Substitutions in a nanobody against thioredoxin

The target is thioredoxin from Desulfohalobiaceae.

Target sequence: MRTGEHGAEIKDLIASGVTLLDFSASWCGPCKAVEPVIEQLSQSYAGKAVIKKIDIDQHRDLAVQMGIQSVPTLIVFKDGQEKKRLIGAQSKDALQKALDAALS

Starting nanobody, numbered sequentially: QVQLQESGGGLVQPGGSLRLSCAASGSSIRGNVVGWYRQAPGKQREPVAISPSVGNLKYAEPVKGRFTISRDNAQNKVYLQMNSLKPEDTAVYYCWLYQESTGRISWGQGTQVTVSS

Structure prediction before any mutation:
Amino acid sequence: MRTGEHGAEIKDLIASGVTLLDFSASWCGPCKAVEPVIEQLSQSYAGKAVIKKIDIDQHRDLAVQMGIQSVPTLIVFKDGQEKKRLIGAQSKDALQKALDAALS
Amino acid sequence: QVQLQESGGGLVQPGGSLRLSCAASGSSIRGNVVGWYRQAPGKQREPVAISPSVGNLKYAEPVKGRFTISRDNAQNKVYLQMNSLKPEDTAVYYCWLYQESTGRISWGQGTQVTVSS
């Protein structure tokens, strides 16, 4: 494997600490409902967790490796380990609970 | 369950044209997102054309002006008209459907397009 594989940078990102990945696509209507929630959580968890939106059209290998079969799909990692997988649009409260559980 | 079946692939000379068809069952294409991906040997699957449920059609830069996606909601089919074909268009072409009601993505089995003299 050479330099610059799509998934390599994201795999480094999730390797330590708490990370929320939001798998989405530009053509996904329900993904738009999650965008303001993700923005709010990025602000309130700054310095505590990394929150990153992943466009499945630009990160195909990662989406396949993570078994993404629907969008939106949100996954919380702690130190490289998947802790919670949430399928479909999610409330702020549901995502906060998942992040807080991974941080405790 | 959604099933998608592509047809219309084949061998064509550079500059030629092909029209791919995709028959859907198990879901209506009406009201859903449909599109085409392609995968060349040894490469990742990449988007080609997208017909959203609402809004403008989208095309990958290498195919703009040469490829046209369209639908026939009554026959529940998706098409890809490919003109001015180039060797770099050689790939397996997959149609796909995103079902708005479930959020699930389904792909067809693919049809081979080979552009060679």
């Amino acid at each position: 494997m050479r330099t610059g594989e799509h998934g390599a940078e994201i795999k480094d990102l999730i390797a330590s600490g708490v990370t929320l990945l939001d798998f989405s696509a530009s053509w996904c209507g329900p993904c738009k409902a999650v965008e303001p929630v993700i923005e709010q959580l990025s602000q309130s968890y700054a310095g505590k967790a990394v929150i990153k939106k992943i466009d499945i059209d630009q990160h195909r290998d990662l989406a396949v490796q993570m078994g993404i079969q629907s969008v939106p799909t949100l996954i919380v990692f702690k130190d490289g380990q998947e802790k919670k997988r949430l399928i479909g649009a999610q409330s702020k409260d549901a995502l906060q609970k998942a992040l807080d559980a991974a941080l405790s | 369950q959604v099933q998608l079946q592509e047809s219309g692939g084949g061998l064509v000379q550079p500059g030629g044209s092909l029209r791919l068809s995709c028959a859907a069952s198990g879901s209506s294409i009406r009201g859903n997102v449909v599109g085409w991906y392609r995968q060349a040997p040894g490469k990742q699957r990449e988007p080609v054309a997208i017909s959203p449920s609402v809004g403008n059609l989208k095309y990958a830069e290498p195919v703009k002006g040469r490829f046209t996606i369209s639908r026939d909601n009554a026959q529940n089919k998706v098409y890809l008209q490919m003109n001015s074909l180039k060797p770099e268009d050689t790939a397996v072409y997959y149609c796909w459907l995103y079902q708005e009601s479930t959020g699930r993505i389904s792909w067809g089995q693919g049809t081979q397009v080979t552009v060679s003299s």

All structures and effects on binding described here are computed, and none has been tested by experiment.

1. The first candidate carries K58E/Q99T/S101A/G103T. In the binder, K58 grazes target S26, Q99 and S101 make no lasting contact, and G103 in CDR3 forms a main-chain hydrogen bond with target V71. With these substitutions, the complex is predicted to be far more stable, and the candidate becomes the parent for the next comparison. T103 keeps the main-chain bond and adds hydrogen bonds to target S70, while the other sites gain no contacts. Threonine is thus a plausible contributor, although this comparison cannot separate the four substitutions.

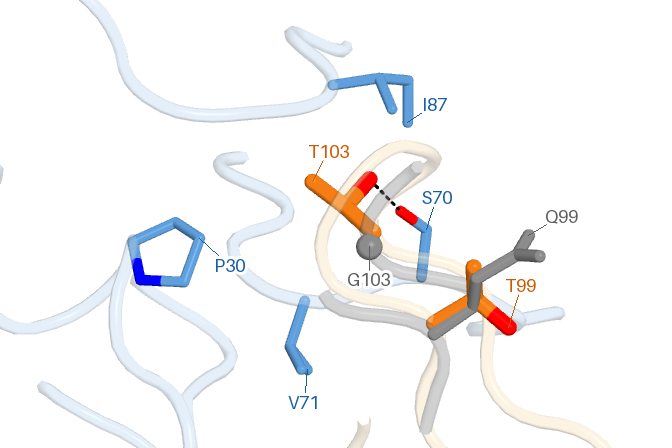
G103T and Q99T are shown with target P30, S70, V71 and I87, with old side chains gray, new ones orange and target residues blue. Throughout, dashed lines are the polar contacts of just the one model drawn; a bond that most other predictions lack is treated as absent in the text.

2. S28P/T103G changes a CDR1 serine with no steady contact and the threonine bonded to target S70 and V71. With both applied, predicted binding is reduced, and the parent stays. G103 retains only the main-chain bond to target V71. Losing the bonds to target S70 may explain the decline, even though binder I105 now rests against that serine, but the proline could also contribute.

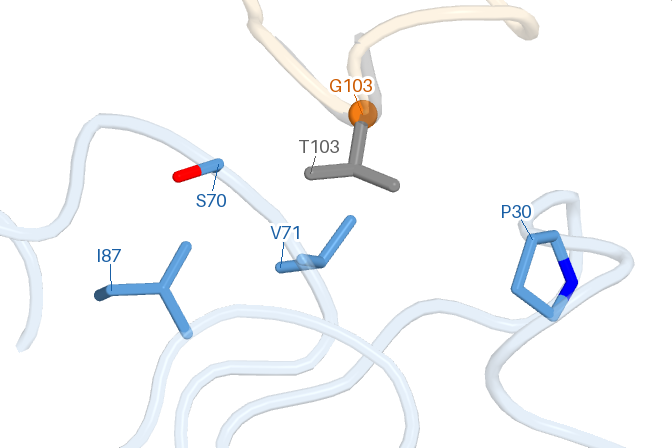
T103G is shown with target P30, S70, V71 and I87.

3. V33I/E100L alters a CDR1 valine lying against target W27 and a CDR3 glutamate that brushes target G29 and P30. The pair is predicted to reduce affinity greatly and is dropped. The model finds no reliable placement for this binder, so contacts cannot show which substitution is responsible.

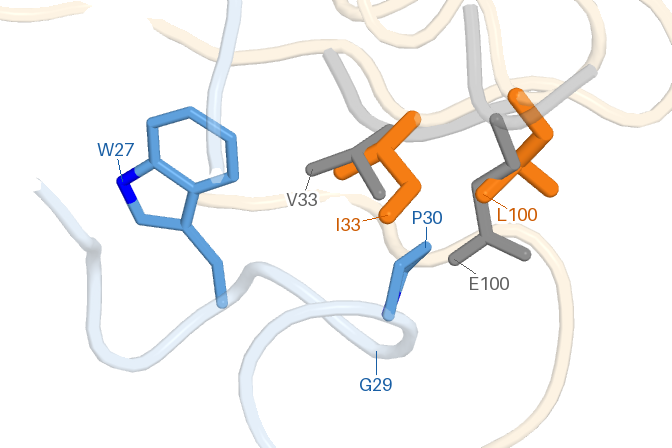
V33I and E100L are shown with target W27, G29 and P30.

4. R104Y replaces a CDR3 arginine that hydrogen-bonds to target Q69. Under this substitution, computed affinity goes up, and the candidate becomes the parent. Y104 lies against target Q69, S70 and I87. In the binder framework, R45 and P47 gain contact with target R60 as W107 loses it. The benefit may come from the new packing or from removing a long, charged side chain beside an uncharged patch.

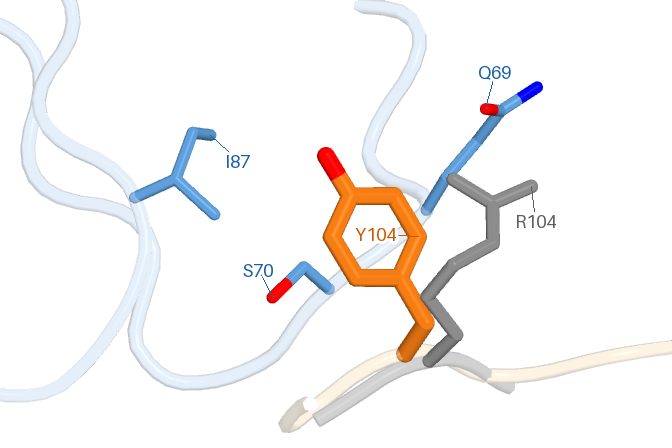
R104Y is shown with target Q69, S70 and I87.

5. S53T/N56R/T103G/Y104R changes two CDR2 residues without steady contacts, along with T103, which now touches target P30 as well as S70 and V71, and Y104, which covers target Q69, S70 and I87. In the model, this combination strongly disfavors binding, so the parent stays. G103 keeps only its main-chain bond, R104 returns to hydrogen-bonding with target Q69, and binder Q44 loses target D61. The CDR2 sites still make no contact, which points to the CDR3 reversions as the likelier cause.

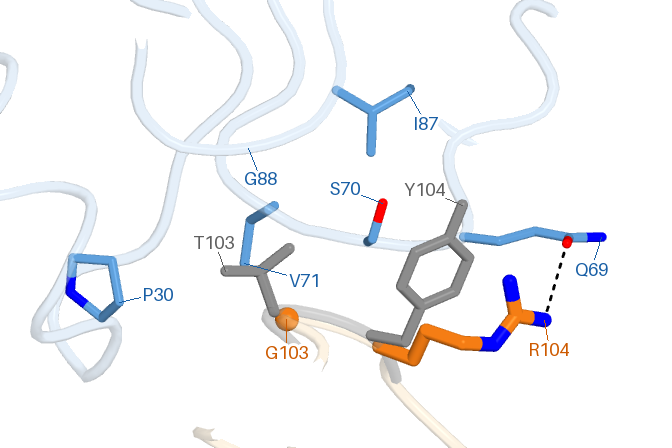
T103G and Y104R are shown with target P30, Q69, S70, V71 and I87.

6. T103G alone removes the threonine that touches target P30 and bonds to target S70 and V71. The prediction is a large impairment, and T103 is retained. Glycine preserves the main-chain bond to target V71 but none of the other contacts. The side chain evidently matters, probably by filling space at the interface and perhaps by limiting the loop's flexibility.

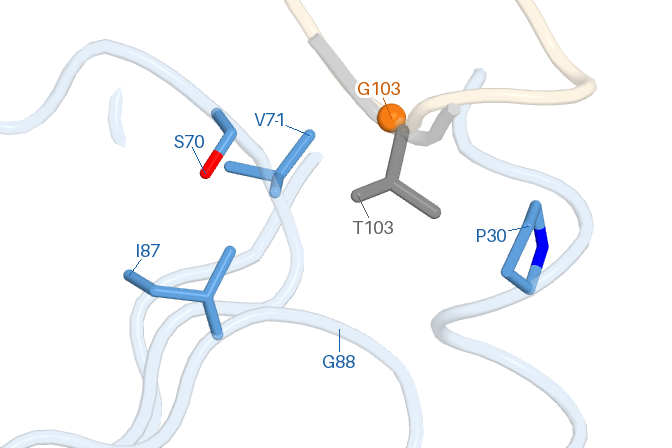
T103G is shown with target P30, S70, V71, I87 and G88.

7. T103W/I105Y replaces the same threonine and a CDR3 isoleucine that rests on target W27 and Q69, pairing with the backbone of the latter. If the binder acquires both, the complex is expected to be more stable, and this candidate becomes the parent. W103 gives up the bonds to target S70 but spreads across target P30, I87 and G88. Y105 leaves target W27, contacts target I56, Q69, S70 and V71, and hydrogen-bonds to the backbone of target I68. Both existing main-chain pairings survive, although binder V33 loosens from target W27. Broader packing may outweigh the losses, but neither ring can be credited alone.

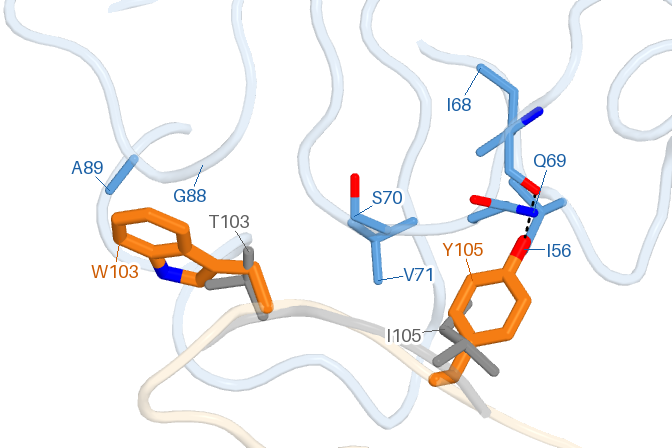
T103W and I105Y are shown with target I56, I68, Q69, S70, V71 and G88.

8. The next candidate carries V33T/I50T/Y98I/Y105F. Binder V33 grazes target W27, I50 in CDR2 presses against it, and Y105 bonds to the backbone of target I68. Y98 in CDR3 contacts target W27, C28, P30 and V71 and bonds to the V71 backbone. With the set applied, predicted binding is sharply reduced, and the parent stays. No dependable complex emerges. Polar threonines beside target W27 and the loss of the Y98 ring are both possible causes.

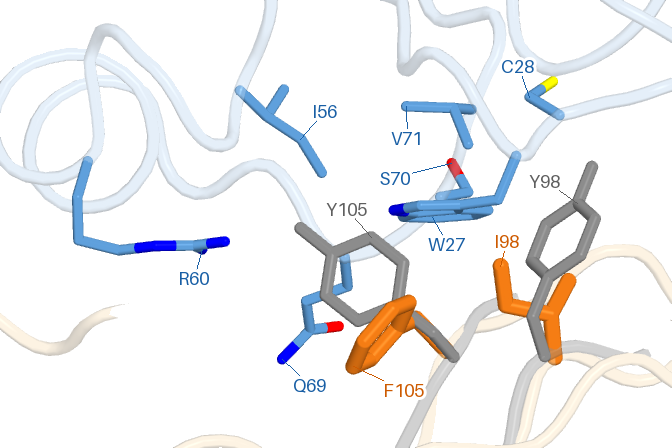
Y105F and Y98I, laid onto the parent's pose, are shown with target W27, C28, I56, Q69 and V71.

9. W103Y/Y104F exchanges the ring over target P30, I87 and G88 and its neighbor over target Q69, S70 and I87. The variant is computed to be roughly neutral for affinity and is not adopted. Y103 still reaches target P30 and G88, F104 keeps only target Q69, and binder Y105 gains a hydrogen bond to target R60. Contact with target I87 seems dispensable here, unless the new bond compensates.

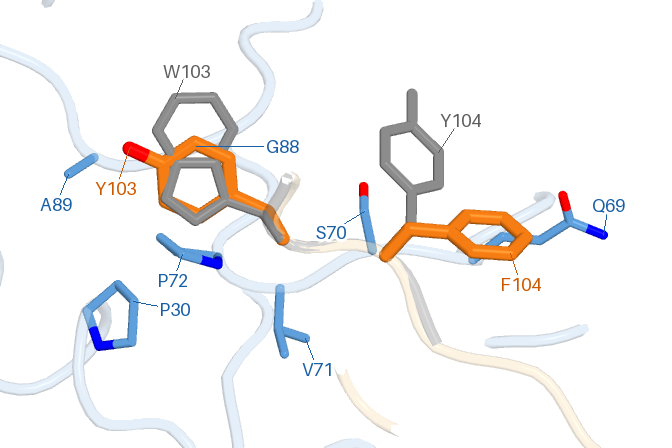
W103Y and Y104F are shown with target P30, Q69, S70, V71 and G88.

10. W103S puts a small polar residue in place of the tryptophan spanning target P30, I87 and G88. Predicted affinity goes down steeply, so W103 stays. Serine keeps just the main-chain bond to target V71, and binder Q44 loses target R60 and D61, although Y105 gains target W27. Like glycine, serine probably offers too little surface to cover this patch.

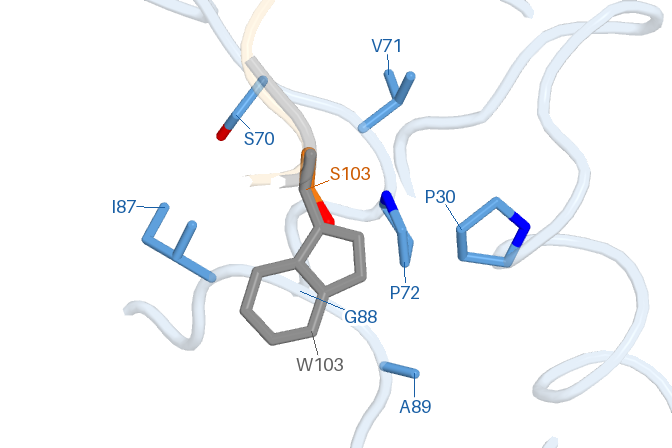
W103S is shown with target P30, V71, I87 and G88.

11. Y104R replaces the tyrosine lying on target Q69, S70 and I87. The substitution strongly disfavors binding in the model and is discarded. R104 makes only a hydrogen bond to target Q69, and neighboring W103 loses target I87. As in candidate 4, tyrosine outperforms arginine, possibly because the hydrogen bond does not repay the cost of partly shielding a charge from water.

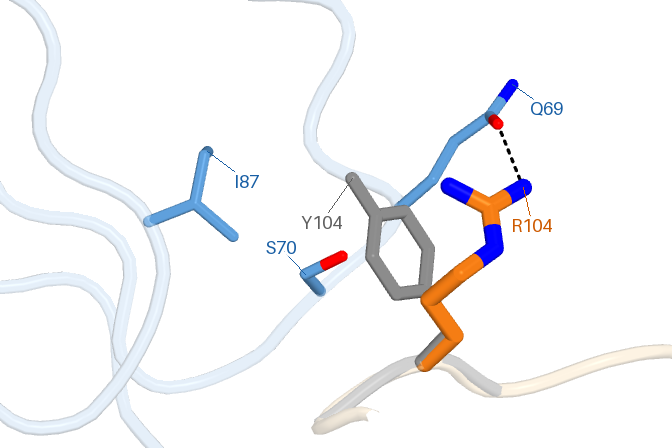
Y104R is shown with target Q69, S70 and I87.

12. W96L/Y105I changes a CDR3 tryptophan resting on target W27 and the tyrosine that contacts target I56 and I68 through V71. The prediction is an improvement, and the candidate becomes the parent. L96 keeps contact with target W27, I105 touches target W27, Q69 and V71, and binder V33 settles against that tryptophan again, while binder W107 loses target R60. Smaller aliphatic residues may fit together better around target W27. The two effects are not separated, but the extra contacts of Y105 appear unnecessary in this setting.

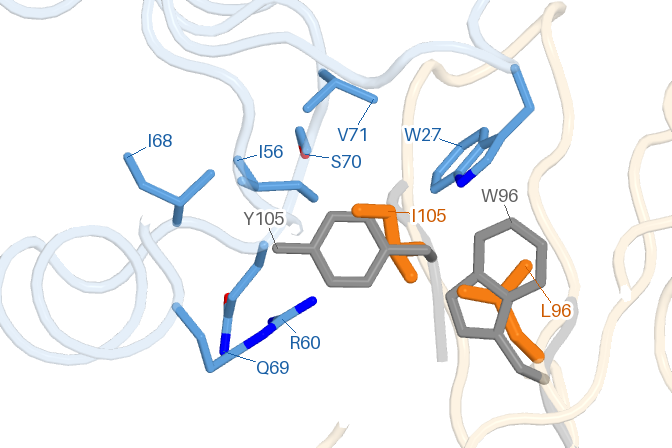
Y105I and W96L are shown with target W27, I56, I68, Q69 and V71.

13. I50D/L96W/Y98G/Y104N changes three binder residues around target W27, plus Y104, which in this parent rests only on target Q69. With these substitutions, the modeled complex is far less stable, and the parent stays. The binder's position is too uncertain to assign contacts. A charge beside target W27 and a cavity where Y98 stood could each be costly.

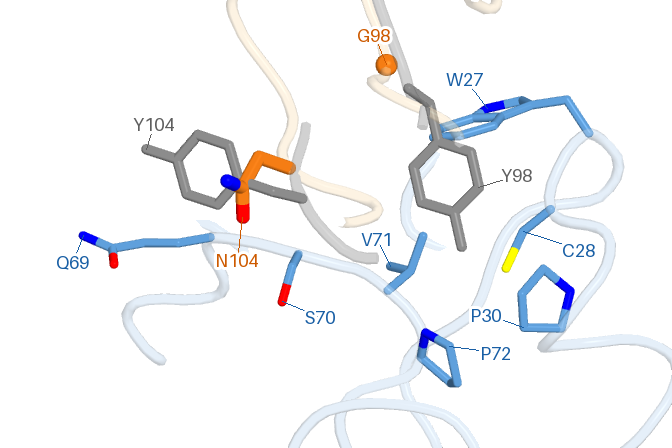
Y98G and Y104N are shown with target W27, C28, P30, Q69 and V71.

14. Y98T/Y104W shrinks the residue touching target W27, C28, P30 and V71 and enlarges the one on target Q69. With both applied, binding is expected to be much weaker, and neither is kept. No trustworthy binding geometry results. Threonine probably cannot reach across the surface that Y98 covers, though W104 may also interfere.

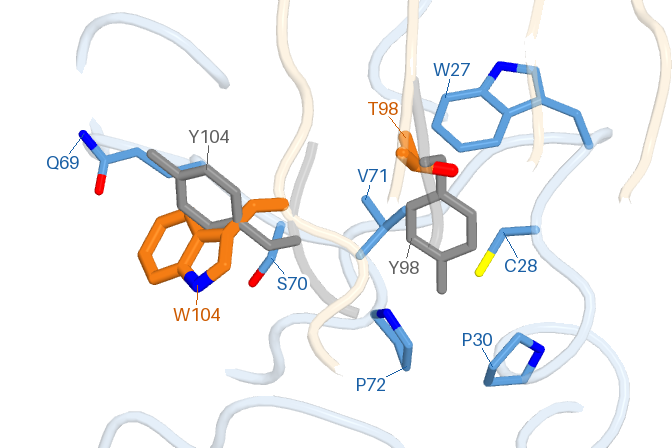
Y98T and Y104W are shown with target W27, C28, P30, Q69 and V71.

15. W103Y/Y104T alters the tryptophan on target P30, I87 and G88 and the tyrosine on target Q69. The variant is predicted to be about neutral for affinity, leaving the parent in place. Y103 covers target P30 and G88, keeps its bond to target V71 and adds a backbone hydrogen bond with target S70. T104 only skims target Q69 and S70. A ring at 104 therefore seems optional here, suggesting that the earlier benefit of tyrosine owes much to removing arginine.

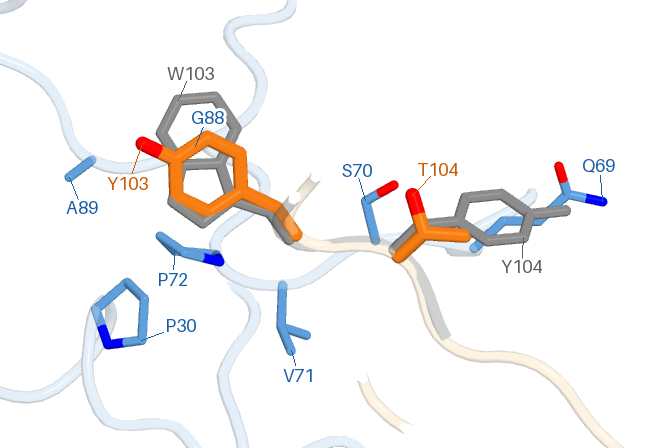
W103Y and Y104T are shown with target P30, Q69, S70, V71 and G88.

16. V33W/I50M/Y98S/E100K replaces three residues touching target W27 and the glutamate that now rests on target P30. The set is computed to disfavor binding strongly and is dropped. With no reliable arrangement of the complex, the cause remains open. Crowding by W33, loss of the Y98 ring and charge reversal at 100 are all plausible.

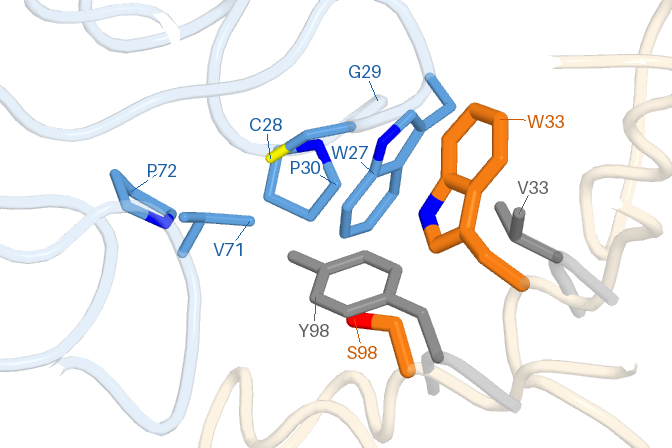
Y98S and V33W are shown with target W27, C28, P30 and V71.

17. L96T/Y98R/Y104K/I105V changes three CDR3 residues against target W27, along with the tyrosine on target Q69. The prediction is a large impairment, and the parent stands. Again the model cannot place the binder with confidence. Exchanging hydrophobic side chains for smaller or charged ones probably suits the largely nonpolar surface around target W27 and V71 poorly.

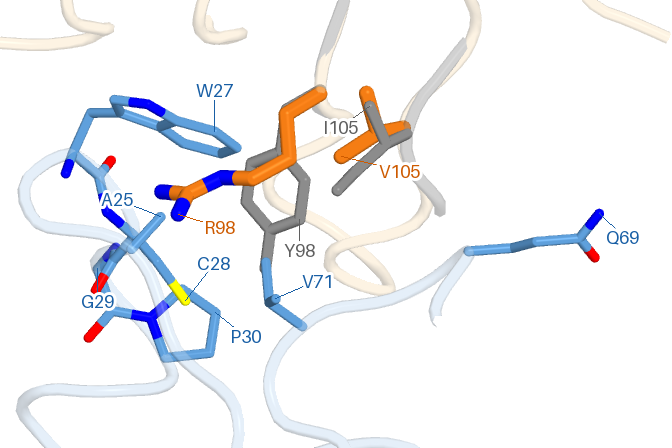
Y98R and I105V, laid onto the parent's pose, are shown with target W27, C28, P30, Q69 and V71.

The best design overall is candidate 12, which carries K58E/W96L/Q99T/S101A/G103W/R104Y relative to the start. It is predicted to bind far better than the starting nanobody, and its interface is modeled with confidence.

Final sequence: QVQLQESGGGLVQPGGSLRLSCAASGSSIRGNVVGWYRQAPGKQREPVAISPSVGNLEYAEPVKGRFTISRDNAQNKVYLQMNSLKPEDTAVYYCLLYTEATWYISWGQGTQVTVSS

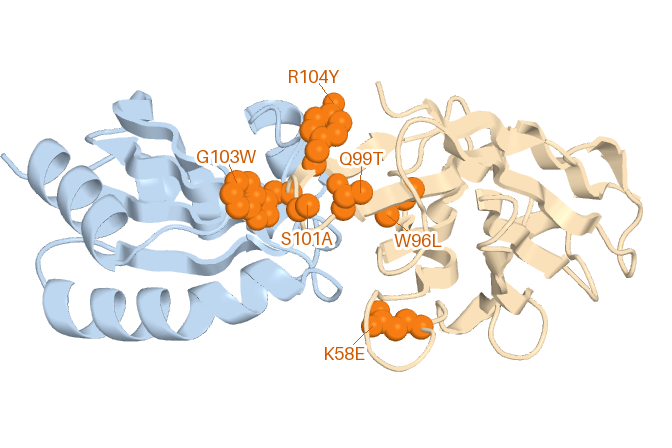
The final complex is shown with the target pale blue, the binder pale orange and side chains that differ from the start as orange spheres.

The predictions favor a binder whose CDR3 pairs with the target backbone, position 103 with target V71 and position 105 with target Q69. They favor a large aromatic residue at 103, tryptophan or tyrosine, over target P30 and G88, and penalize glycine or serine there. At 104 they prefer tyrosine to arginine, while uncharged phenylalanine and threonine are tolerated alongside Y103.

Around target W27, the favored design sets hydrophobic V33, I50, L96 and I105 beside Y98, which also bonds to the backbone of target V71. Binder E100 rests on target P30, and framework Y37, Q44 and P47 extend the interface to target D57 and R60. Every candidate that replaces V33, I50, Y98 or E100 is predicted to bind far worse, although none tests those positions singly. The predictions therefore favor leaving these residues intact and keeping small polar or charged side chains out of the cluster around target W27.